Edits to a minibinder against PqqD

The target was coenzyme PQQ synthesis protein D (PqqD) from Candidatus Daviesbacteria.

Target sequence: MKYKINKGFITQKIGGKVTIFAGEESTLFTLNDTGAYIFQGIKLGWDKEKIISKLISIYDITEADAKKDLKLFIETLLEKNILAVK

Starting binder sequence: MSELERLLNEMNERIQRALEEAKRKGDYERLEREVFRIADEVLGRASPKMQAQFLAFLVLVAGELEDPFLRRAFEEYVRRKDPEAYEKEMRRR

Modelled complex:
Amino acid sequence: MKYKINKGFITQKIGGKVTIFAGEESTLFTLNDTGAYIFQGIKLGWDKEKIISKLISIYDITEADAKKDLKLFIETLLEKNILAVK
Amino acid sequence: MSELERLLNEMNERIQRALEEAKRKGDYERLEREVFRIADEVLGRASPKMQAQFLAFLVLVAGELEDPFLRRAFEEYVRRKDPEAYEKEMRRR
């Protein structure tokens, strides 16, 4: 992926919830199941095609919907400054 | 990995294990004691700044938890350790 996770964002899983905590701002962003899976793929260095393929397989959705979900998720994380372009 | 991230990871892994044990045994009174014990141990190793960040994390994440016993344990811990942070978050909700 052409994106990197910015410093200062801490991923935590507790009680079945996956969250991203910004320690300096004391703010929390909670991921849904799809978002948590995408974020894990980004952390593992998966390219876009691999993430899309996994979303199709795991969630039994169309390629078009998987592409849309990934695009929206990335845009959200860019807006929150959790991701940045490499 | 930041020191705060390491401390949060350690705490959350230990608390998750305590939660699973509490579910298996049906012993939620022990869950609160374990949460307090684990949180105290981790806080004792944190700087004052990190303690504040840690407590902010606990009360914020508690609002996202579906498990009512874990939510109560996190909220009660923060209420005791930093009543101002607790009240600020309850007012925001």
């Amino acid at each position: 992926m052409k994106y990197k996770i910015n410093k200062g964002f801490i991923t935590q899983k507790i009680g079945g919830k996956v969250t991203i905590f910004a320690g300096e701002e004391s703010t929390l962003f909670t991921l849904n199941d799809t978002g948590a899976y995408i974020f894990q793929g980004i952390k593992l260095g998966w390219d876009k095609e691999k993430i899309i393929s996994k979303l199709i397989s795991i969630y039994d959705i169309t390629e078009a919907d998987a592409k849309k979900d990934l695009k929206l998720f990335i845009e959200t994380l860019l807006e929150k400054n959790i991701l940045a372009v490499k | 990995m930041s020191e705060l991230e390491r401390l949060l990871n350690e705490m959350n892994e230990r608390i998750q294990r305590a939660l699973e044990e509490a579910k298996r045994k049906g012993d939620y009174e022990r869950l609160e004691r374990e949460v307090f014990r684990i949180a105290d141990e981790v806080l004792g190793r944190a700087s004052p700044k990190m303690q504040a960040q840690f407590l902010a994390f606990l009360v914020l994440v508690a609002g996202e938890l579906e498990d009512p016993f874990l939510r109560r344990a996190f909220e009660e811990y923060v209420r005791r350790k930093d009543p101002e942070a607790y009240e600020k978050e309850m007012r925001r909700r």

All structures and binding effects described here, however plausible, were computed rather than measured.

When introduced into the starting binder, F74A was predicted to impair binding severely. Phe74, in the binder's fourth helix, had rested against Ile14 on a strand of the target. With alanine there, the binder could not be placed on the target with any confidence. Alanine keeps only a methyl group in place of the large aromatic side chain, so the edit probably left a gap beside Ile14 and may also have loosened the packing between the binder's helices. The starting design remained the template.

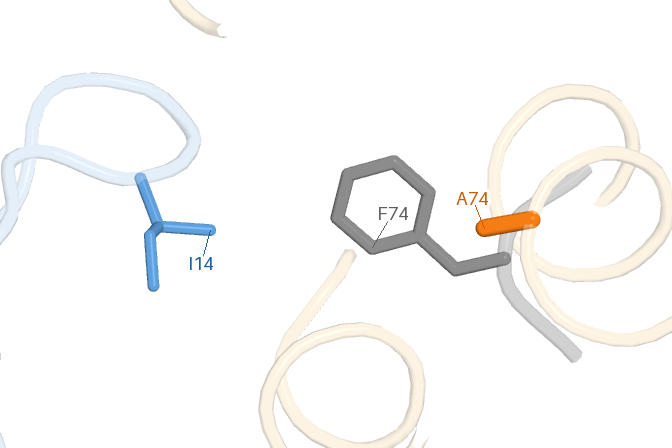
F74A beside target Ile14, with the old side chain in gray, the new one in orange and target residues in blue, as in all the close-ups. Each close-up shows one of several predicted models, with close polar atoms joined by dashes; the text goes by what most predictions agree on, which may be fewer bonds.

Versus the template, N12M/E64N/L65Q/L70D was predicted to bind far worse. In the binder's first helix, Asn12 had hydrogen-bonded to target Gln12 and touched Ile14, while Glu64 in the third helix had hydrogen-bonded to target Thr30. The binder's loop residue Leu65 had leaned on Ile14, and Leu70 in the fourth helix had just grazed Ile14 and Gly15. The variant gave no reliable binding pose. Removing the Asn12 amide while putting polar groups near a hydrophobic target residue could account for this, but no single edit could be blamed. None was kept.

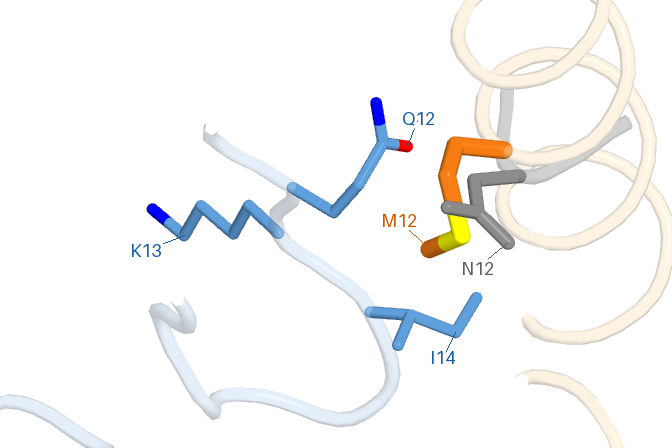
N12M with target Gln12, Lys13 and Ile14, the variant laid onto the earlier design's pose.

The prediction for E66D placed it above the template. Glu66, in the binder loop after the third helix, had formed a salt bridge with target Lys17 and had also lain against its side chain. Asp66 kept the salt bridge without that extra contact. Aspartate carries the same charge on a side chain one carbon shorter, so it may have made the ion pair with less flexibility to give up. E66D was carried into the template.

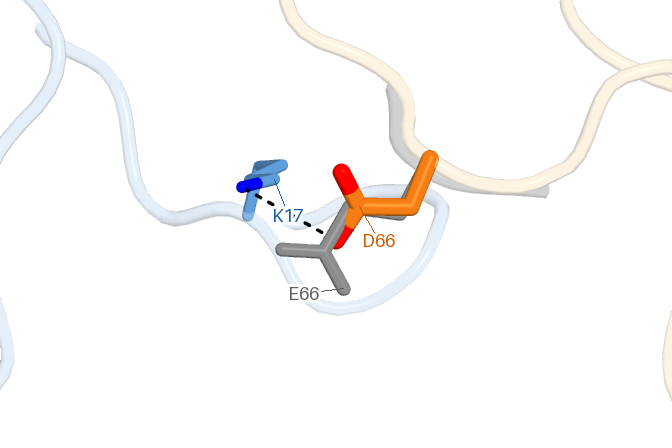
E66D with target Lys17.

As a result of E89L, predicted affinity increased. Position 89 lies in the binder's fifth helix, and neither the glutamate nor the leucine made lasting contact with the target. The new contact appeared about a helical turn away, where binder Arg92 hydrogen-bonded to the backbone of target Ser26. Leucine may have helped to seat this helix, or removing the nearby negative charge may have freed the arginine. Either way, the effect seemed indirect. E89L joined the template.

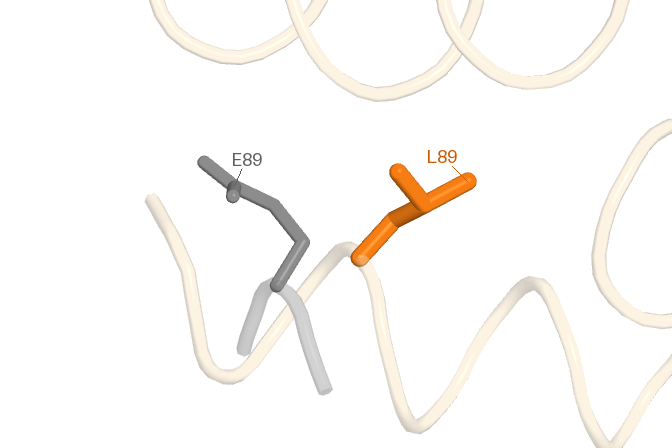
E89L, with no target residue close enough to be drawn.

Introducing E64M into this binder weakened its modelled binding. Glu64 had both touched target Thr30 and hydrogen-bonded to it. Met64 still touched Thr30 and also reached target Leu28, but the hydrogen bond was gone. The added nonpolar contact apparently did not make up for replacing a polar group beside the threonine hydroxyl. The template kept Glu64.

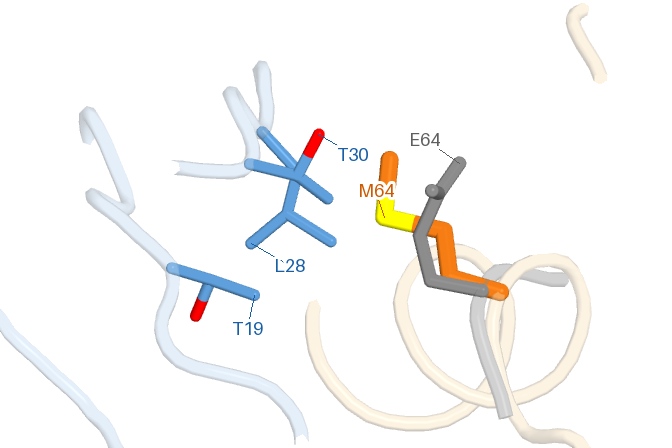
E64M with target Thr19, Leu28 and Thr30.

Compared with the template, E64H was expected to bind about equally well. His64 stayed against target Thr30 without the hydrogen bond, and elsewhere binder Phe57 gained contact with target Ile14. Because histidine and methionine both lost the bond, that loss alone could not explain the methionine result. Perhaps the polar ring suited the surroundings of Thr30 better, or the new Phe57 contact offset the loss. With no clear gain, the edit was not adopted.

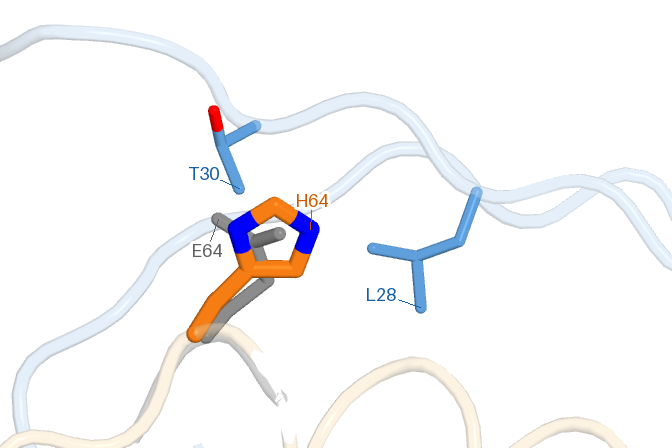
E64H with target Leu28 and Thr30.

Computational scoring put L60V far below the template. Leu60, in the binder's third helix, had been nestled against target Thr27 and Leu28, and with valine no dependable complex emerged. Valine is also hydrophobic, but it is shorter, branches close to the backbone and is less favorable in a helix. It probably could not reach across to the target strand as leucine had. Leu60 was retained.

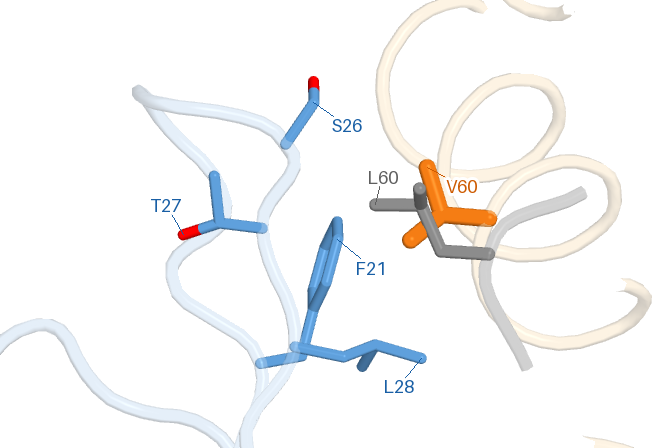
L60V with target Phe21, Ser26, Thr27 and Leu28.

With E5K/Q53K/E64R, predicted affinity fell sharply. Binder Glu5 in the first helix had lain against target Ile10. In the third helix, Gln53 had touched target Gly23 and hydrogen-bonded to its backbone, and Glu64 had bonded to Thr30. The variant's position on the target was left uncertain. All three edits introduced positive charge, two of them in place of negative charge, which may have been unwelcome near a target face that includes Lys13 and Lys17. Disruption of the hydrogen bonds was just as plausible a cause. The template was unchanged.

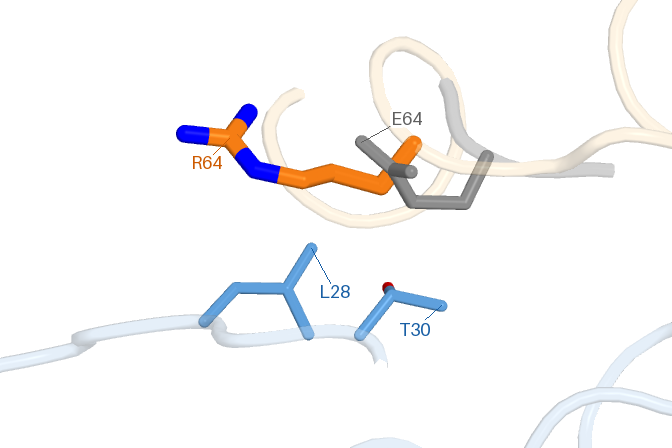
E64R with target Leu28 and Thr30.

When introduced together, Q16D/E75D/A85I improved predicted binding. Gln16, in the binder's first helix, had hydrogen-bonded to the backbone of target Gly15. Asp16 kept a bond to that backbone and also touched Ile14, and binder Asn9 gained a backbone hydrogen bond with target Gln12. Positions 75 and 85, in the fourth and fifth helices, had no persistent target contact before or after. The shorter side chain at 16 may have let the first helix settle closer to the target strand, although the variant did not separate its effect from the other two. All three edits were carried forward.

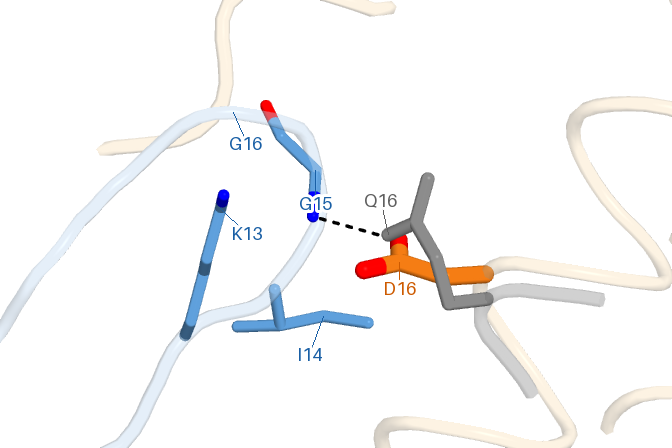
Q16D with target Lys13, Ile14, Gly15 and Gly16.

Versus the template, F57V was modelled as a weaker binder. From the binder's third helix, Phe57 had spanned target Gln12, Ile14, Phe21 and Leu28, whereas Val57 reached only Phe21. The surrounding contacts shifted too. Binder Leu8 lost Gln12 and Phe21, and Asn9 lost its backbone bond to Gln12. In exchange, binder Glu5 bonded to the backbone of target Thr11, Leu60 met Phe21 and Leu65 met Ile14. This rearrangement did not appear to replace a broad ring that bridged neighboring target strands, and Phe57 stayed.

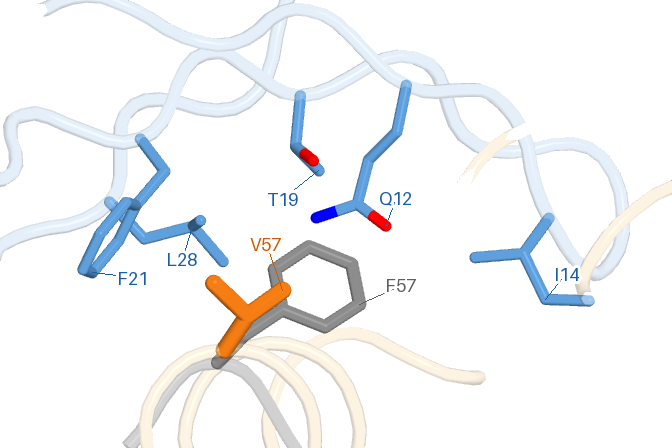
F57V with target Gln12, Ile14, Thr19, Phe21 and Leu28.

Scoring of L19S/M50I/F54M/Y86F placed its predicted binding above the template's. Leu19, in the binder's first helix, had only brushed target Gly15, and Ser19 made no regular contact. Positions 50 and 54 in the third helix and 86 in the fifth had no stable contact with the target in either form. Elsewhere, binder Leu4 gained target Phe21 and Leu65 gained Gly15, while the Asn9 backbone bond to Gln12 and a contact between binder Leu70 and Ile14 disappeared. These mixed changes did not clearly explain the gain, which may have come from repacking within the binder. The four edits entered the template as a group.

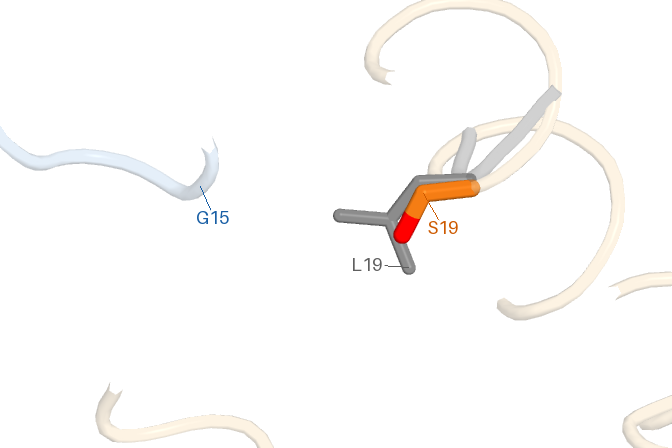
L19S with target Gly15.

As a result of N12E/Q53P/L65S/D82Y, expected affinity dropped steeply. Binder Asn12 had bonded to target Gln12 and touched Ile14, Gln53 had bonded to the backbone of Gly23, and Leu65 had rested on Gly15. Asp82, in a binder loop, had made no lasting target contact. No trustworthy pose was found for the variant. Proline cannot supply glutamine's side-chain hydrogen bond and tends to distort a helix, which made Q53P a likely contributor. Glutamate at 12 also lacked asparagine's hydrogen-bond donor, however, and serine at 65 removed nonpolar surface. The edits were discarded.

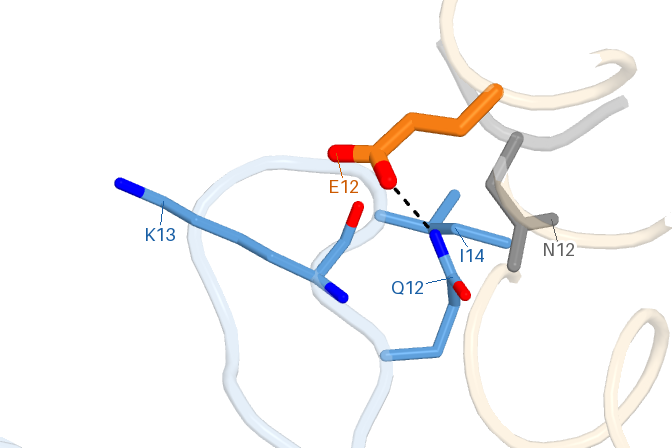
N12E with target Gln12, Lys13 and Ile14.

In this binder, E5D/A56L/F57M/L60F greatly impaired computed binding. Binder Glu5 had touched target Ile10, and Ala56 in the third helix had been at the fringe of target Ser26. Phe57 had covered Gln12, Ile14, Phe21 and Leu28, with Leu60 alongside on Ser26, Thr27 and Leu28. The variant could not be docked convincingly. The three third-helix positions all stayed hydrophobic, so shape may have mattered: larger side chains at 56 and 60 could have crowded the target strand just as the ring at 57 was lost. The shortened side chain at 5 could also have contributed. The template stood.

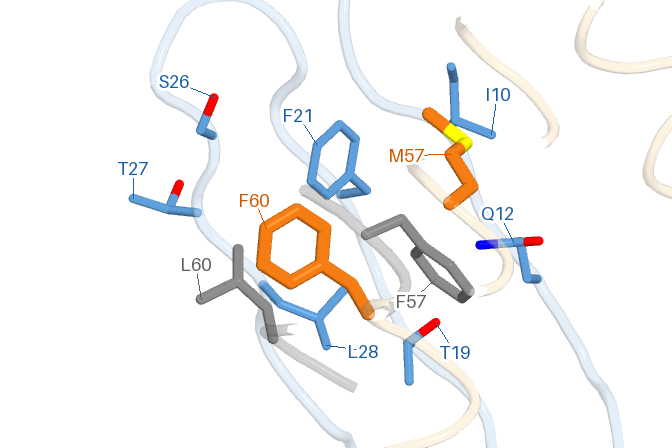
F57M and L60F with target Ile10, Gln12, Thr19, Phe21, Ser26, Thr27 and Leu28.

Against the template, R92K was predicted to bind about as well. Arg92, in the binder's fifth helix, had hydrogen-bonded to the backbone of target Ser26, and Lys92 bonded to the backbone of both Glu25 and Ser26. Both side chains are long, positively charged donors suited to backbone carbonyls, which probably made them interchangeable here. The extra bond brought no evident advantage, and Arg92 was kept.

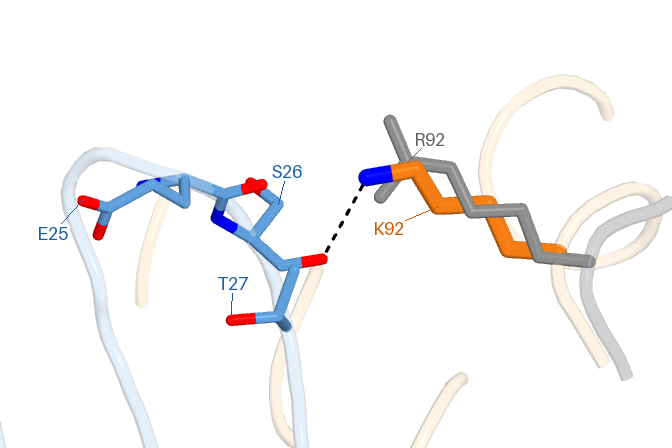
R92K with target Glu25, Ser26 and Thr27.

The calculations ranked L4Y/E5D/L8F/F57T far below the template. Along the binder's first helix, Leu4 had contacted target Ile10 and Phe21, Glu5 had contacted Ile10, and Leu8 had contacted Gln12 and Phe21. Phe57 had met the same patch from the third helix. With these edits, the binding arrangement was unresolved. Threonine is about as small as valine and more polar, so a penalty at 57 would fit the F57V result, and the bulkier rings at 4 and 8 may have fitted poorly around Phe21. The individual effects could not be separated, and none of the edits was retained.

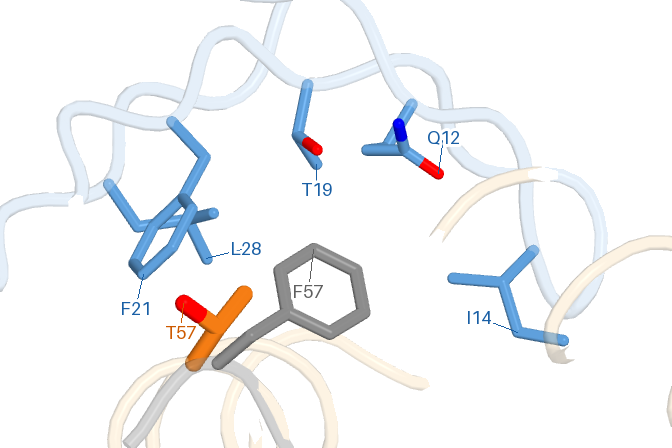
F57T with target Gln12, Ile14, Thr19, Phe21 and Leu28, the variant laid onto the earlier design's pose.

Following E5D/L8K/I15V/K49R, modelled affinity decreased greatly. Binder Glu5 had lain against target Ile10, Leu8 against Gln12 and Phe21, and Ile15 against Ile14, while Lys49 in the third helix had formed a salt bridge with target Glu24. The variant yielded no credible pose. L8K seemed the harshest change, since it put a charge where leucine had covered an aromatic ring. Arginine could in principle have preserved the salt bridge, while the edits at 5 and 15 shortened contacting side chains. E5D had appeared only in combinations, so its own effect remained unknown. These edits were not kept.

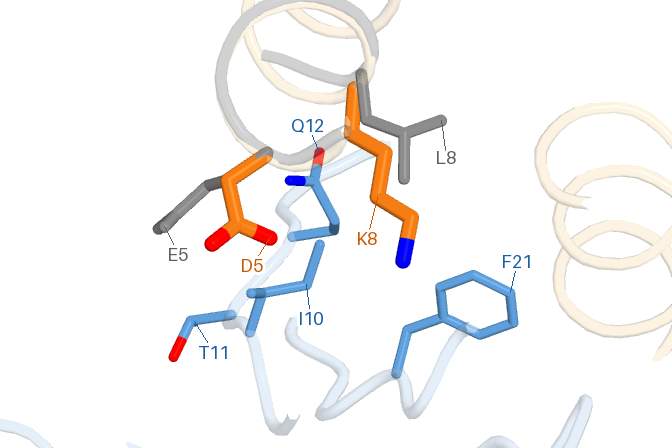
E5D and L8K with target Ile10, Thr11, Gln12 and Phe21, the variant laid onto the earlier design's pose.

The best design overall was the template carrying Q16D/L19S/M50I/F54M/E66D/E75D/A85I/Y86F/E89L. It was predicted to bind far better than the starting design, and its interface was modelled with confidence.

Final binder sequence: MSELERLLNEMNERIDRASEEAKRKGDYERLEREVFRIADEVLGRASPKIQAQMLAFLVLVAGELDDPFLRRAFDEYVRRKDPEIFEKLMRRR

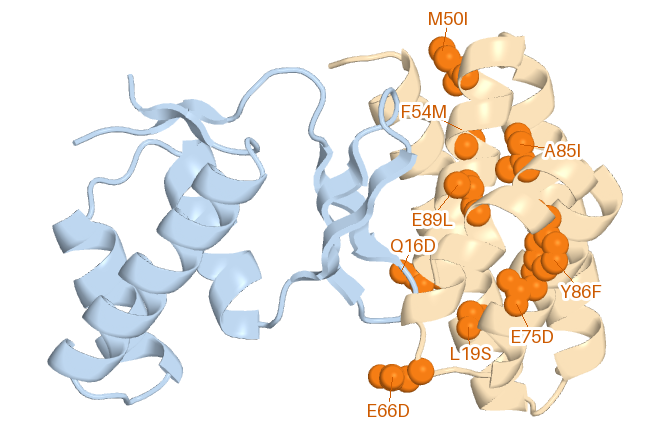
The whole final complex, with the target in pale blue, the binder in pale orange and the side chains that differ from the start as orange spheres.

Taken together, the predictions favored a binder that covered target Ile10, Ile14, Phe21 and Leu28 with well-fitted hydrophobic side chains. The clearest evidence was for a large aromatic at binder positions 57 and 74 and leucine at 60, since a smaller residue at any one of them lowered predicted binding. Leu4, Leu8, Ile15 and Val61 completed this surface, though none was tested alone.

Around it, the predictions favored polar side chains matched to their partners. Aspartate at 66 was preferred to glutamate opposite target Lys17, glutamate or histidine served at 64 beside Thr30, and arginine or lysine served at 92 by the Ser26 backbone. The final design also paired Asn9 and Asn12 with target Gln12, Asp16 with the Gly15 backbone, Gln53 with the Gly23 backbone and Lys49 with Glu24, though these roles were not isolated. Gains came from shortening the acid at 66, from leucine at 89 and from groups of edits mostly outside the direct contacts. The predictions argued against shrinking the central hydrophobic residues, against methionine at 64, and against changing several contacting residues at once, particularly when that brought charge into the hydrophobic patch or proline into a binding helix.